# Shaping a minibinder against GraR

Our target is the response regulator protein GraR from Staphylococcus haemolyticus.

Target sequence: MQVLLVEDDQTLFQELKKELEHWDFFVTGIDDFSAVMDIYEETNPEIVIMDVQLPKYDGFYWCRKIRQVSNVPILFLSSRDNPMDQVMSMELGADDYMQKPFHTNVLIAKLQAIYRRVYEFGAEEKRTLNWQDALVDLSKDSIQKGDSVIYLSKTEMIILEMLIQKQNQIVTRDTLITALWDDEAFVSDNTLTVNVNRLRKKLSDIGMDTQIETKVGKGYMAHE

Starting binder sequence: MTIEERLAQYSREELIAMGESVAGMEDRSERLLAVERGEPAEQLEYNLEFLEYMREAVERAIARK

Predicted complex (target, then binder):
């Protein structure tokens, strides 16, 4: 997986590069922060990790410039003090963001999820999964049962996919938290619980809310 | 989710701070625009249109509080 990492903090850059390379990513950096677009065009990365705060032009400037010519996945890094960064990232059509400081396991999980969504489905037929009599469409983030269709958030679909790939097996809370959030040591049970409850609420519209079972003290399981 | 739905999740105080953040980004972009020429200047103008859109959305969200 080819990654362009646009980060001007050299200590953070080297730490991220080391961790990404441990997970078999190929990482390209930026030396001249006025020339981000030149390096982008030269290297054709599969994912861009973009810090919001950069010398001269910020990450939003570069994101909008890239978006004029490409739909390459972009994940923003932002400071924790600025919720406007998250809102702007999503309005610009970024694929996700991470608030600093973050746990590298959460970054890796987000990058793997983005890569799977964009490149494992992009040039081939839609990726669908069967779950009982429902059709789960990972490219549309939808579930169809009979004539009914419901749409999930990306977070809800990630949870559902993890559960239905291991039907009748417990998926632990730690496994789900690692895939979803910034720091598994500090991720609240309430945050995972909130998203599972949202998923169940949407599943109730097609009568499938009871098909995700809570395994108290362990995690969750999708029934076959 | 629409920008209005996303901004509705924040308190009035948070939205005011967010508006100040966008205004700061506008100020920085305008200072750069004063010294840039050519394609970078065109890109800055393009980005300023987006920042104005965002500021107006925050202002509407504050007004609804």
């Amino acid at each position: 997986m080819q990654v362009l990492l646009v980060e001007d903090d050299q200590t953070l850059f080297q730490e991220l590069k080391k961790e990404l390379e441990h997970w078999d990513f190929f990482v390209t950096g930026i030396d001249d922060f006025s020339a981000v677009m030149d390096i982008y065009e030269e290297t054709n990365p599969e994912i861009v990790i973009m810090d919001v705060q950069l010398p001269k032009y910020d990450g939003f400037y570069w994101c909008r410039k890239i978006r004029q010519v490409s739909n390459v996945p972009i994940l923003f890094l932002s400071s924790r003090d600025n919720p406007m960064d998250q809102v702007m990232s999503m309005e610009l059509g970024a694929d996700d963001y991470m608030q600093k400081p973050f746990h590298t396991n959460v970054l890796i999980a987000k990058l793997q999820a983005i890569y799977r969504r964009v490149y494992e489905f992009g040039a081939e037929e839609k990726r669908t999964l069967n779950w009982q009599d429902a059709l789960v469409d990972l490219s549309k983030d939808s579930i169809q049962k009979g004539d009914s269709v419901i749409y999930l958030s990306k977070t809800e679909m990630i949870i559902l996919e993890m559960l239905i790939q291991k039907q009748n097996q417990i998926v632990t809370r730690d496994t789900l938290i690692t895939a979803l959030w910034d720091d598994e040591a500090f991720v609240s049970d309430n945050t995972l619980t909130v998203n599972v409850n949202r998923l169940r609420k949407k599943l109730s519209d097609i009568g499938m809310d009871t098909q995700i079972e809570t395994k108290v003290g362990k995690g969750y399981m999708a029934h076959e | 989710m629409t920008i209005e739905e996303r901004l509705a999740q924040y308190s009035r105080e948070e939205l005011i701070a967010m508006g100040e953040s966008v205004a700061g980004m506008e100020d920085r972009s305008e200072r750069l625009l004063a010294v840039e020429r050519g394609e970078p200047a065109e890109q800055l103008e393009y980005n300023l249109e987006f920042l104005e859109y965002m500021r107006e959305a925050v202002e509407r969200a504050i007004a609804r509080k």

Every structure here, and every gain, loss or tie in binding, is a computed estimate rather than a measurement.

## The patch around target M88

In trial 1, the binder bearing M25H and M54F is predicted to stick to the target far worse than the starting design. Consider what those methionines do. Binder M25, on helix 2, rests against target F60 and M88, while binder M54, on helix 3, lies among target M84, V87, M88 and E91.

A polar ring and a rigid, bulky one may fit this largely greasy patch poorly. But the variant cannot be placed reliably, and we cannot separate the swaps. We keep the starting design.

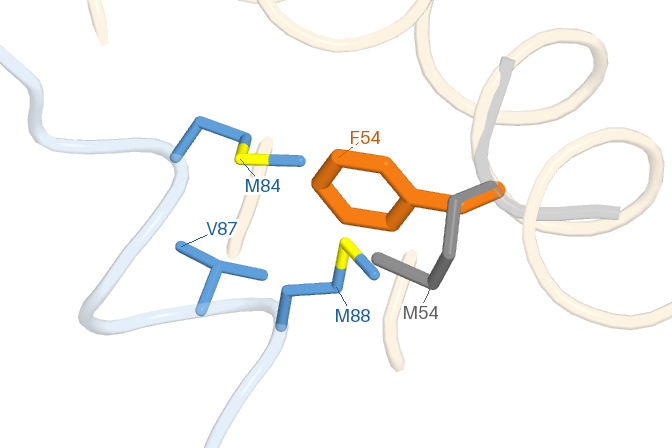
M54F near target M84, V87 and M88, with the old binder overlaid on the new pose; in close-ups the old side chain is gray, the new one orange and target residues blue. The close-ups each come from a single predicted structure, whose polar contacts are dashed; the discussion ignores those that don't recur across predictions.

Trial 2 tests I3W with M54R, and this variant is computed to bind far less strongly than the starting design. Binder I3, on helix 1, originally touches target E91. An arginine at binder position 54 might pair with that glutamate, but it also brings charge into a hydrophobic neighborhood. With no trustworthy pose, that cost is only a guess, and the tryptophan could also be responsible.

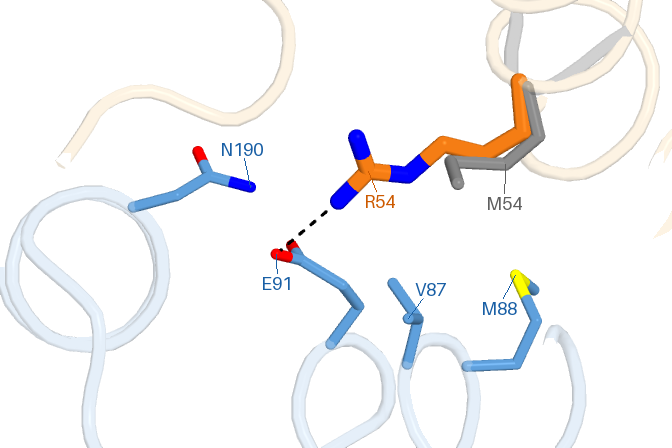
M54R with target V87, M88, E91 and N190, the old binder overlaid on the new pose.

With R6L, M25L, E39W and P40L in trial 3, the predicted interaction is severely undermined. In the starting design, binder R6 leans on target V87 and M90, binder E39 forms a salt bridge with target K65, and binder P40 grazes target Y57 and Y61. The swaps remove those charges and put a branched side chain at position 25. The new contacts are uncertain, but extra hydrophobicity is evidently not enough.

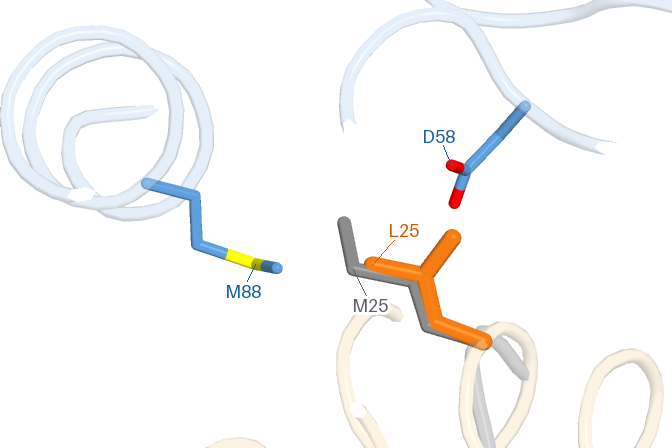
M25L with target D58 and M88, the old binder overlaid on the new pose.

## The surroundings of target R64

In trial 4, the binder bearing I3L and Y46E is expected to stick about as well as the starting design. Binder L3 still touches target E91. On helix 3, binder Y46 hydrogen-bonds to target R64, and the glutamate replaces those bonds with a salt bridge. Elsewhere, binder R6 gains a salt bridge to target E91 while binder E36 loses one to target K56. It looks like an even trade, and neither swap is kept.

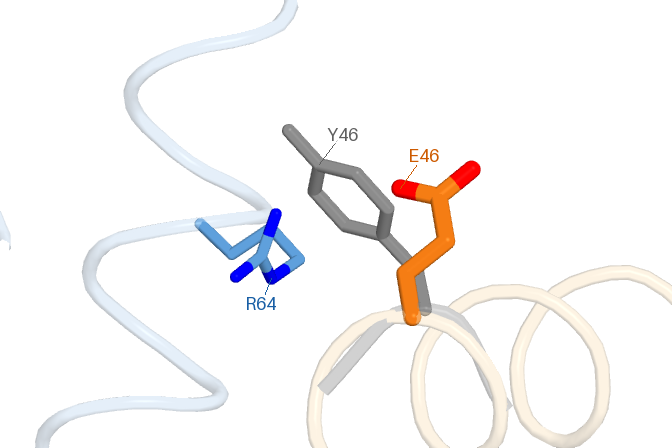
Y46E beside target R64, the old binder overlaid on the new pose.

Trial 5 combines L7M, M25F, Q43W and F50W, and the variant is modelled to bind about as strongly as the starting design. The larger rings do reach farther: binder F25 adds target V52 and D58, binder W43 adds target R64 and Q68, and binder W50 reaches target F60 while leaving E91.

Meanwhile, binder position 7 moves from target V87 to M84, and binder R6, N47 and L51 each give up some packing. Gains and losses may cancel, so the starting design stays.

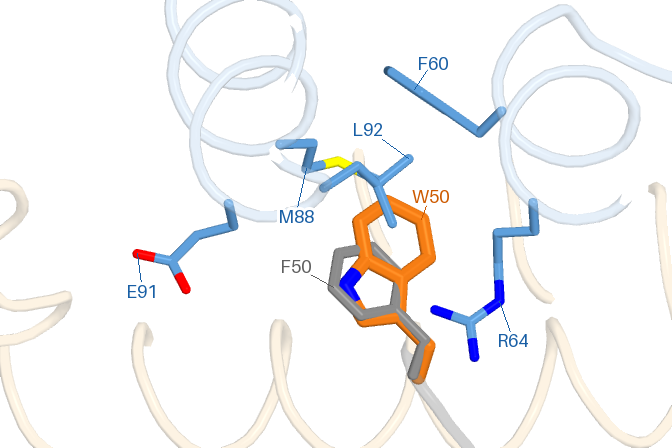
F50W among target F60, R64, M88, E91 and L92.

With I3Y, R28E, Y46S and V58W in trial 6, the computed interaction is greatly weakened. Binder R28 normally donates a hydrogen bond to the backbone of target K56, something a charged glutamate cannot do. Serine probably falls short of target R64, and tryptophan may crowd the spot where binder V58 meets target M84. Without a dependable pose these remain suspicions, and we discard the set.

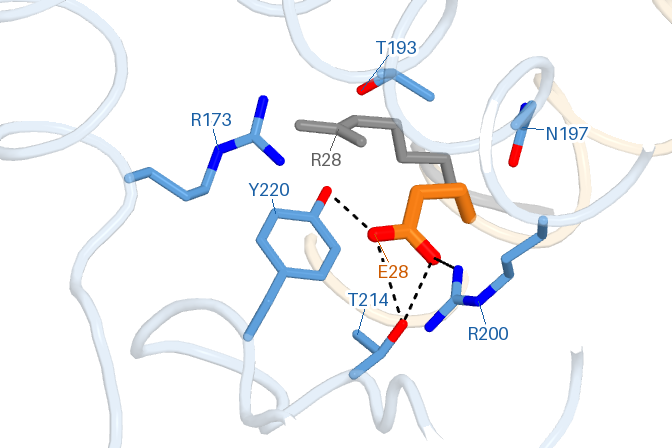
R28E with target R173, T193, N197, R200, T214 and Y220, the old binder overlaid on the new pose.

In trial 7, the binder bearing S21Y and F50W is predicted to stick slightly better than the starting design. Binder S21, on helix 2, offers just a hydrogen bond to target N82. Tyrosine lays a ring across target N82, M84 and D85 and hydrogen-bonds to Q53 and D85, which suits a surface that is part polar and part greasy.

Binder W50 again reaches target F60, alongside R64, M88 and L92. Some contacts disappear, including the hydrogen bond from binder Y53 to target E91, perhaps limiting the gain. Both swaps go forward, sharing the credit.

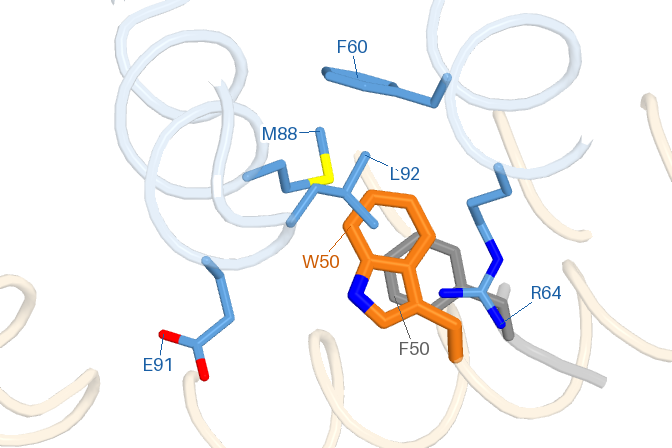
F50W with target F60, R64, M88, E91 and L92 around it.

## Target F60 and the neighboring loop

Trial 8 tests N47H with M54Q, and the variant is computed to bind more strongly than the best design so far. On helix 3, binder N47 touches target Y61 and hydrogen-bonds to R64. Histidine instead hydrogen-bonds to target D58 and sits against D58, F60 and Y61. A small polar ring plausibly serves both the acid and its aromatic neighbors.

Binder Q54 keeps only target M88 from the methionine's contacts, while binder R6 gains a salt bridge to target E91. We carry both swaps forward, although we cannot tell whether the glutamine helps or is merely tolerated.

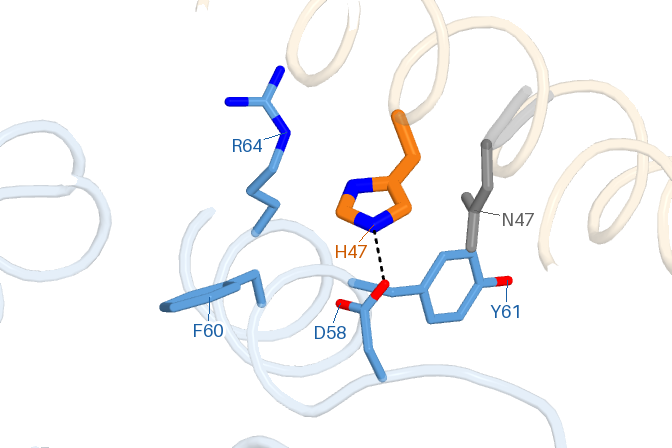
N47H among target D58, F60, Y61 and R64.

With E36F and Y46Q in trial 9, the modelled interaction falls far below that of the best design so far. Binder E36, in a loop, hydrogen-bonds to target Y57, and a phenylalanine side chain cannot. Glutamine also removes the binder ring that lies against target R64. Either loss could matter, but the new arrangement is too uncertain to say. Neither swap stays.

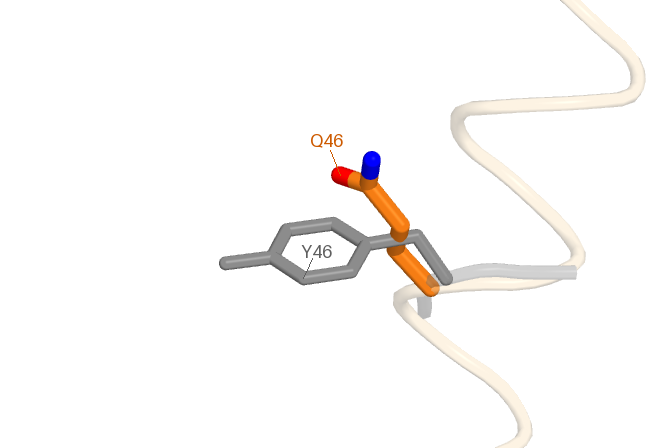
Y46Q, the old binder overlaid on the new pose, with no target residue near enough to draw.

In trial 10, the binder bearing M25F is expected to stick slightly better than the best design so far. Here we can credit a single swap. The ring keeps target D58 and F60, leaves M88, and reaches V52 and Q53. Nearby, binder R28 gains a hydrogen bond to the backbone of target L54.

A broad, nonpolar ring seems to fit this spot. Remember that the same swap belongs to the tie in trial 5, where its companions or the different background may mask a small benefit. We keep F25.

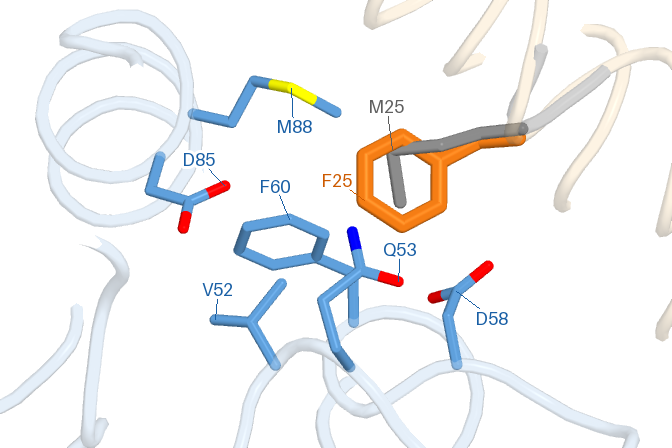
M25F among target V52, Q53, D58, F60, D85 and M88.

With I3L and R28N in trial 11, the predicted interaction is essentially undisturbed. Binder L3 holds target E91 but lets go of V87. The shorter binder N28 keeps the hydrogen bond to the backbone of target K56 and loses those to Q53 and L54. Binder M1 and R6 pick up target E184, which may compensate. The best design so far is unchanged.

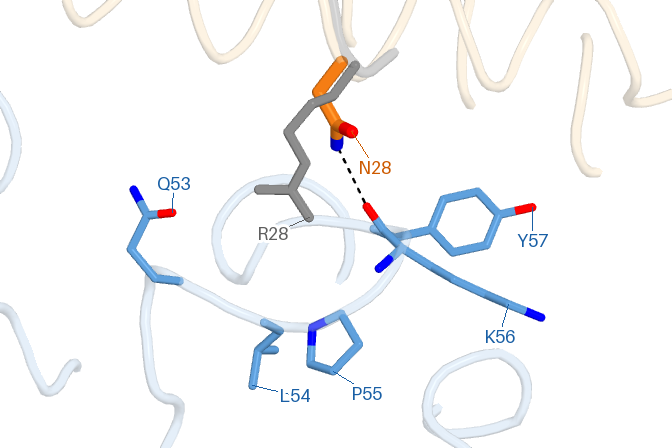
R28N beside target Q53, L54, P55, K56 and Y57.

## The edges near target Y57 and V87

Trial 12 pairs P40T with Y46E, and the variant is modelled to bind far less strongly than the best design so far. Binder T40 only brushes target Y57, while binder E46 turns a glancing contact with target R64 into a salt bridge.

That sounds attractive, but the whole binder shifts. Binder I3 loses target V87 and E91, and binder R6 leaves target M90 and comes close to the like charge of target K201. These changes may outweigh the bridge, and we set the variant aside.

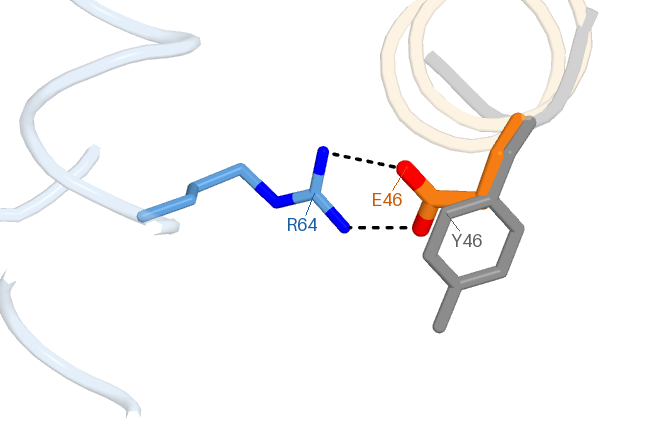
Y46E and target R64, with the old binder superimposed on the new pose.

In trial 13, the binder bearing I3L, P40T, Q43S and Y46E is predicted to stick slightly better than the best design so far. Now binder T40 settles against target Y57, and binder E46 only skims target R64 and Q68. Binder S43 keeps target Y61 and hydrogen-bonds to K65, where the glutamine bonded to Q68. Binder L3 holds target E91, and binder H47 gains target R64.

Notice that both swaps from trial 12 are here. Adding I3L and Q43S changes the result, perhaps because the smaller serine lets helix 3 seat differently, though neither addition is tested alone. All four go forward.

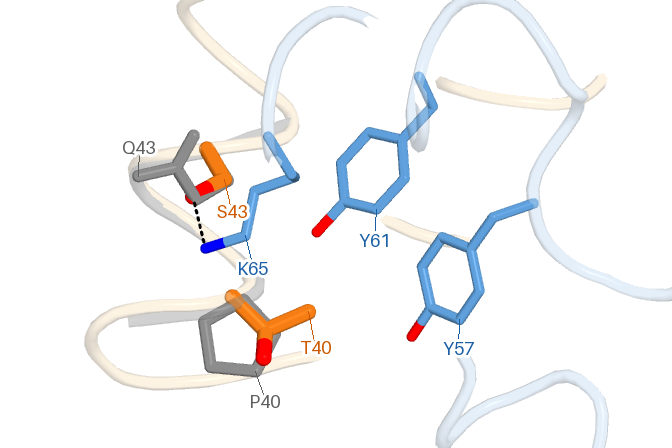
Q43S and P40T with target Y57, Y61 and K65, the old binder overlaid on the new pose.

Trial 14 brings E4D, Y10F, D27A and R28N, and the variant is computed to bind about as strongly as the best design so far. Binder F10 covers target P83 and V87 just as the tyrosine does, suggesting that the hydroxyl is dispensable. Binder positions 4 and 27 make no lasting contact before or after, and position 28 moves its hydrogen bond from the backbone of target L54 to that of K56. New contacts from binder M1 and E5 to target R198 bring no clear net gain, and these swaps are dropped.

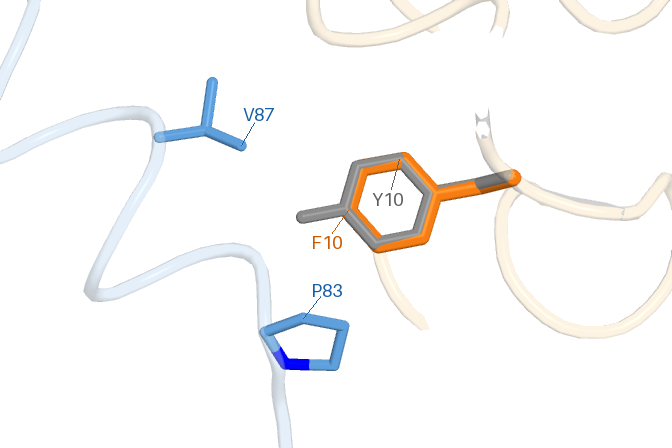
Y10F beside target P83 and V87, the old binder overlaid on the new pose.

## The interface as a whole

The best design overall comes from trial 13 and carries I3L, S21Y, M25F, P40T, Q43S, Y46E, N47H, F50W and M54Q. It is predicted to bind far better than the starting design, with a confidently modelled interface.

Final binder sequence: MTLEERLAQYSREELIAMGEYVAGFEDRSERLLAVERGETAESLEEHLEWLEYQREAVERAIARK

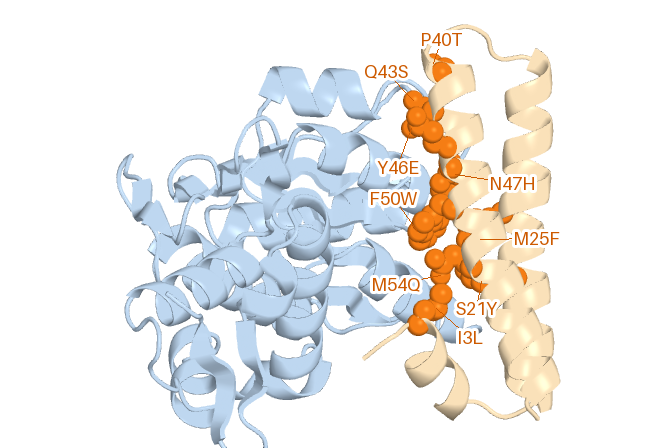
The final complex, with the target pale blue, the binder pale orange and side chains that differ from the start as orange spheres.

So what does GraR want? The predictions favor rings around target F60: on the binder, a nonpolar F25, a broad W50, and an H47 that can also hydrogen-bond to target D58. They favor binder Y21, with both ring and hydroxyl, over target N82, M84 and D85. Of these, only F25 is tested in isolation.

Around that center, the favored design keeps hydrophobic side chains at binder positions 7, 10, 18, 22 and 58 over the patch formed by target P83, M84 and V87. It pairs binder R6 with target E91, offers the target loop a hydrogen-bond donor at position 28, and places small polar residues at 40 and 43.

The predictions argue against the combinations that put phenylalanine or arginine at binder position 54, or that strip away polar partners of target K56, Y57 or K65, although no single swap takes the blame. They also warn against accepting a new salt bridge when the rest of the binder slips out of place.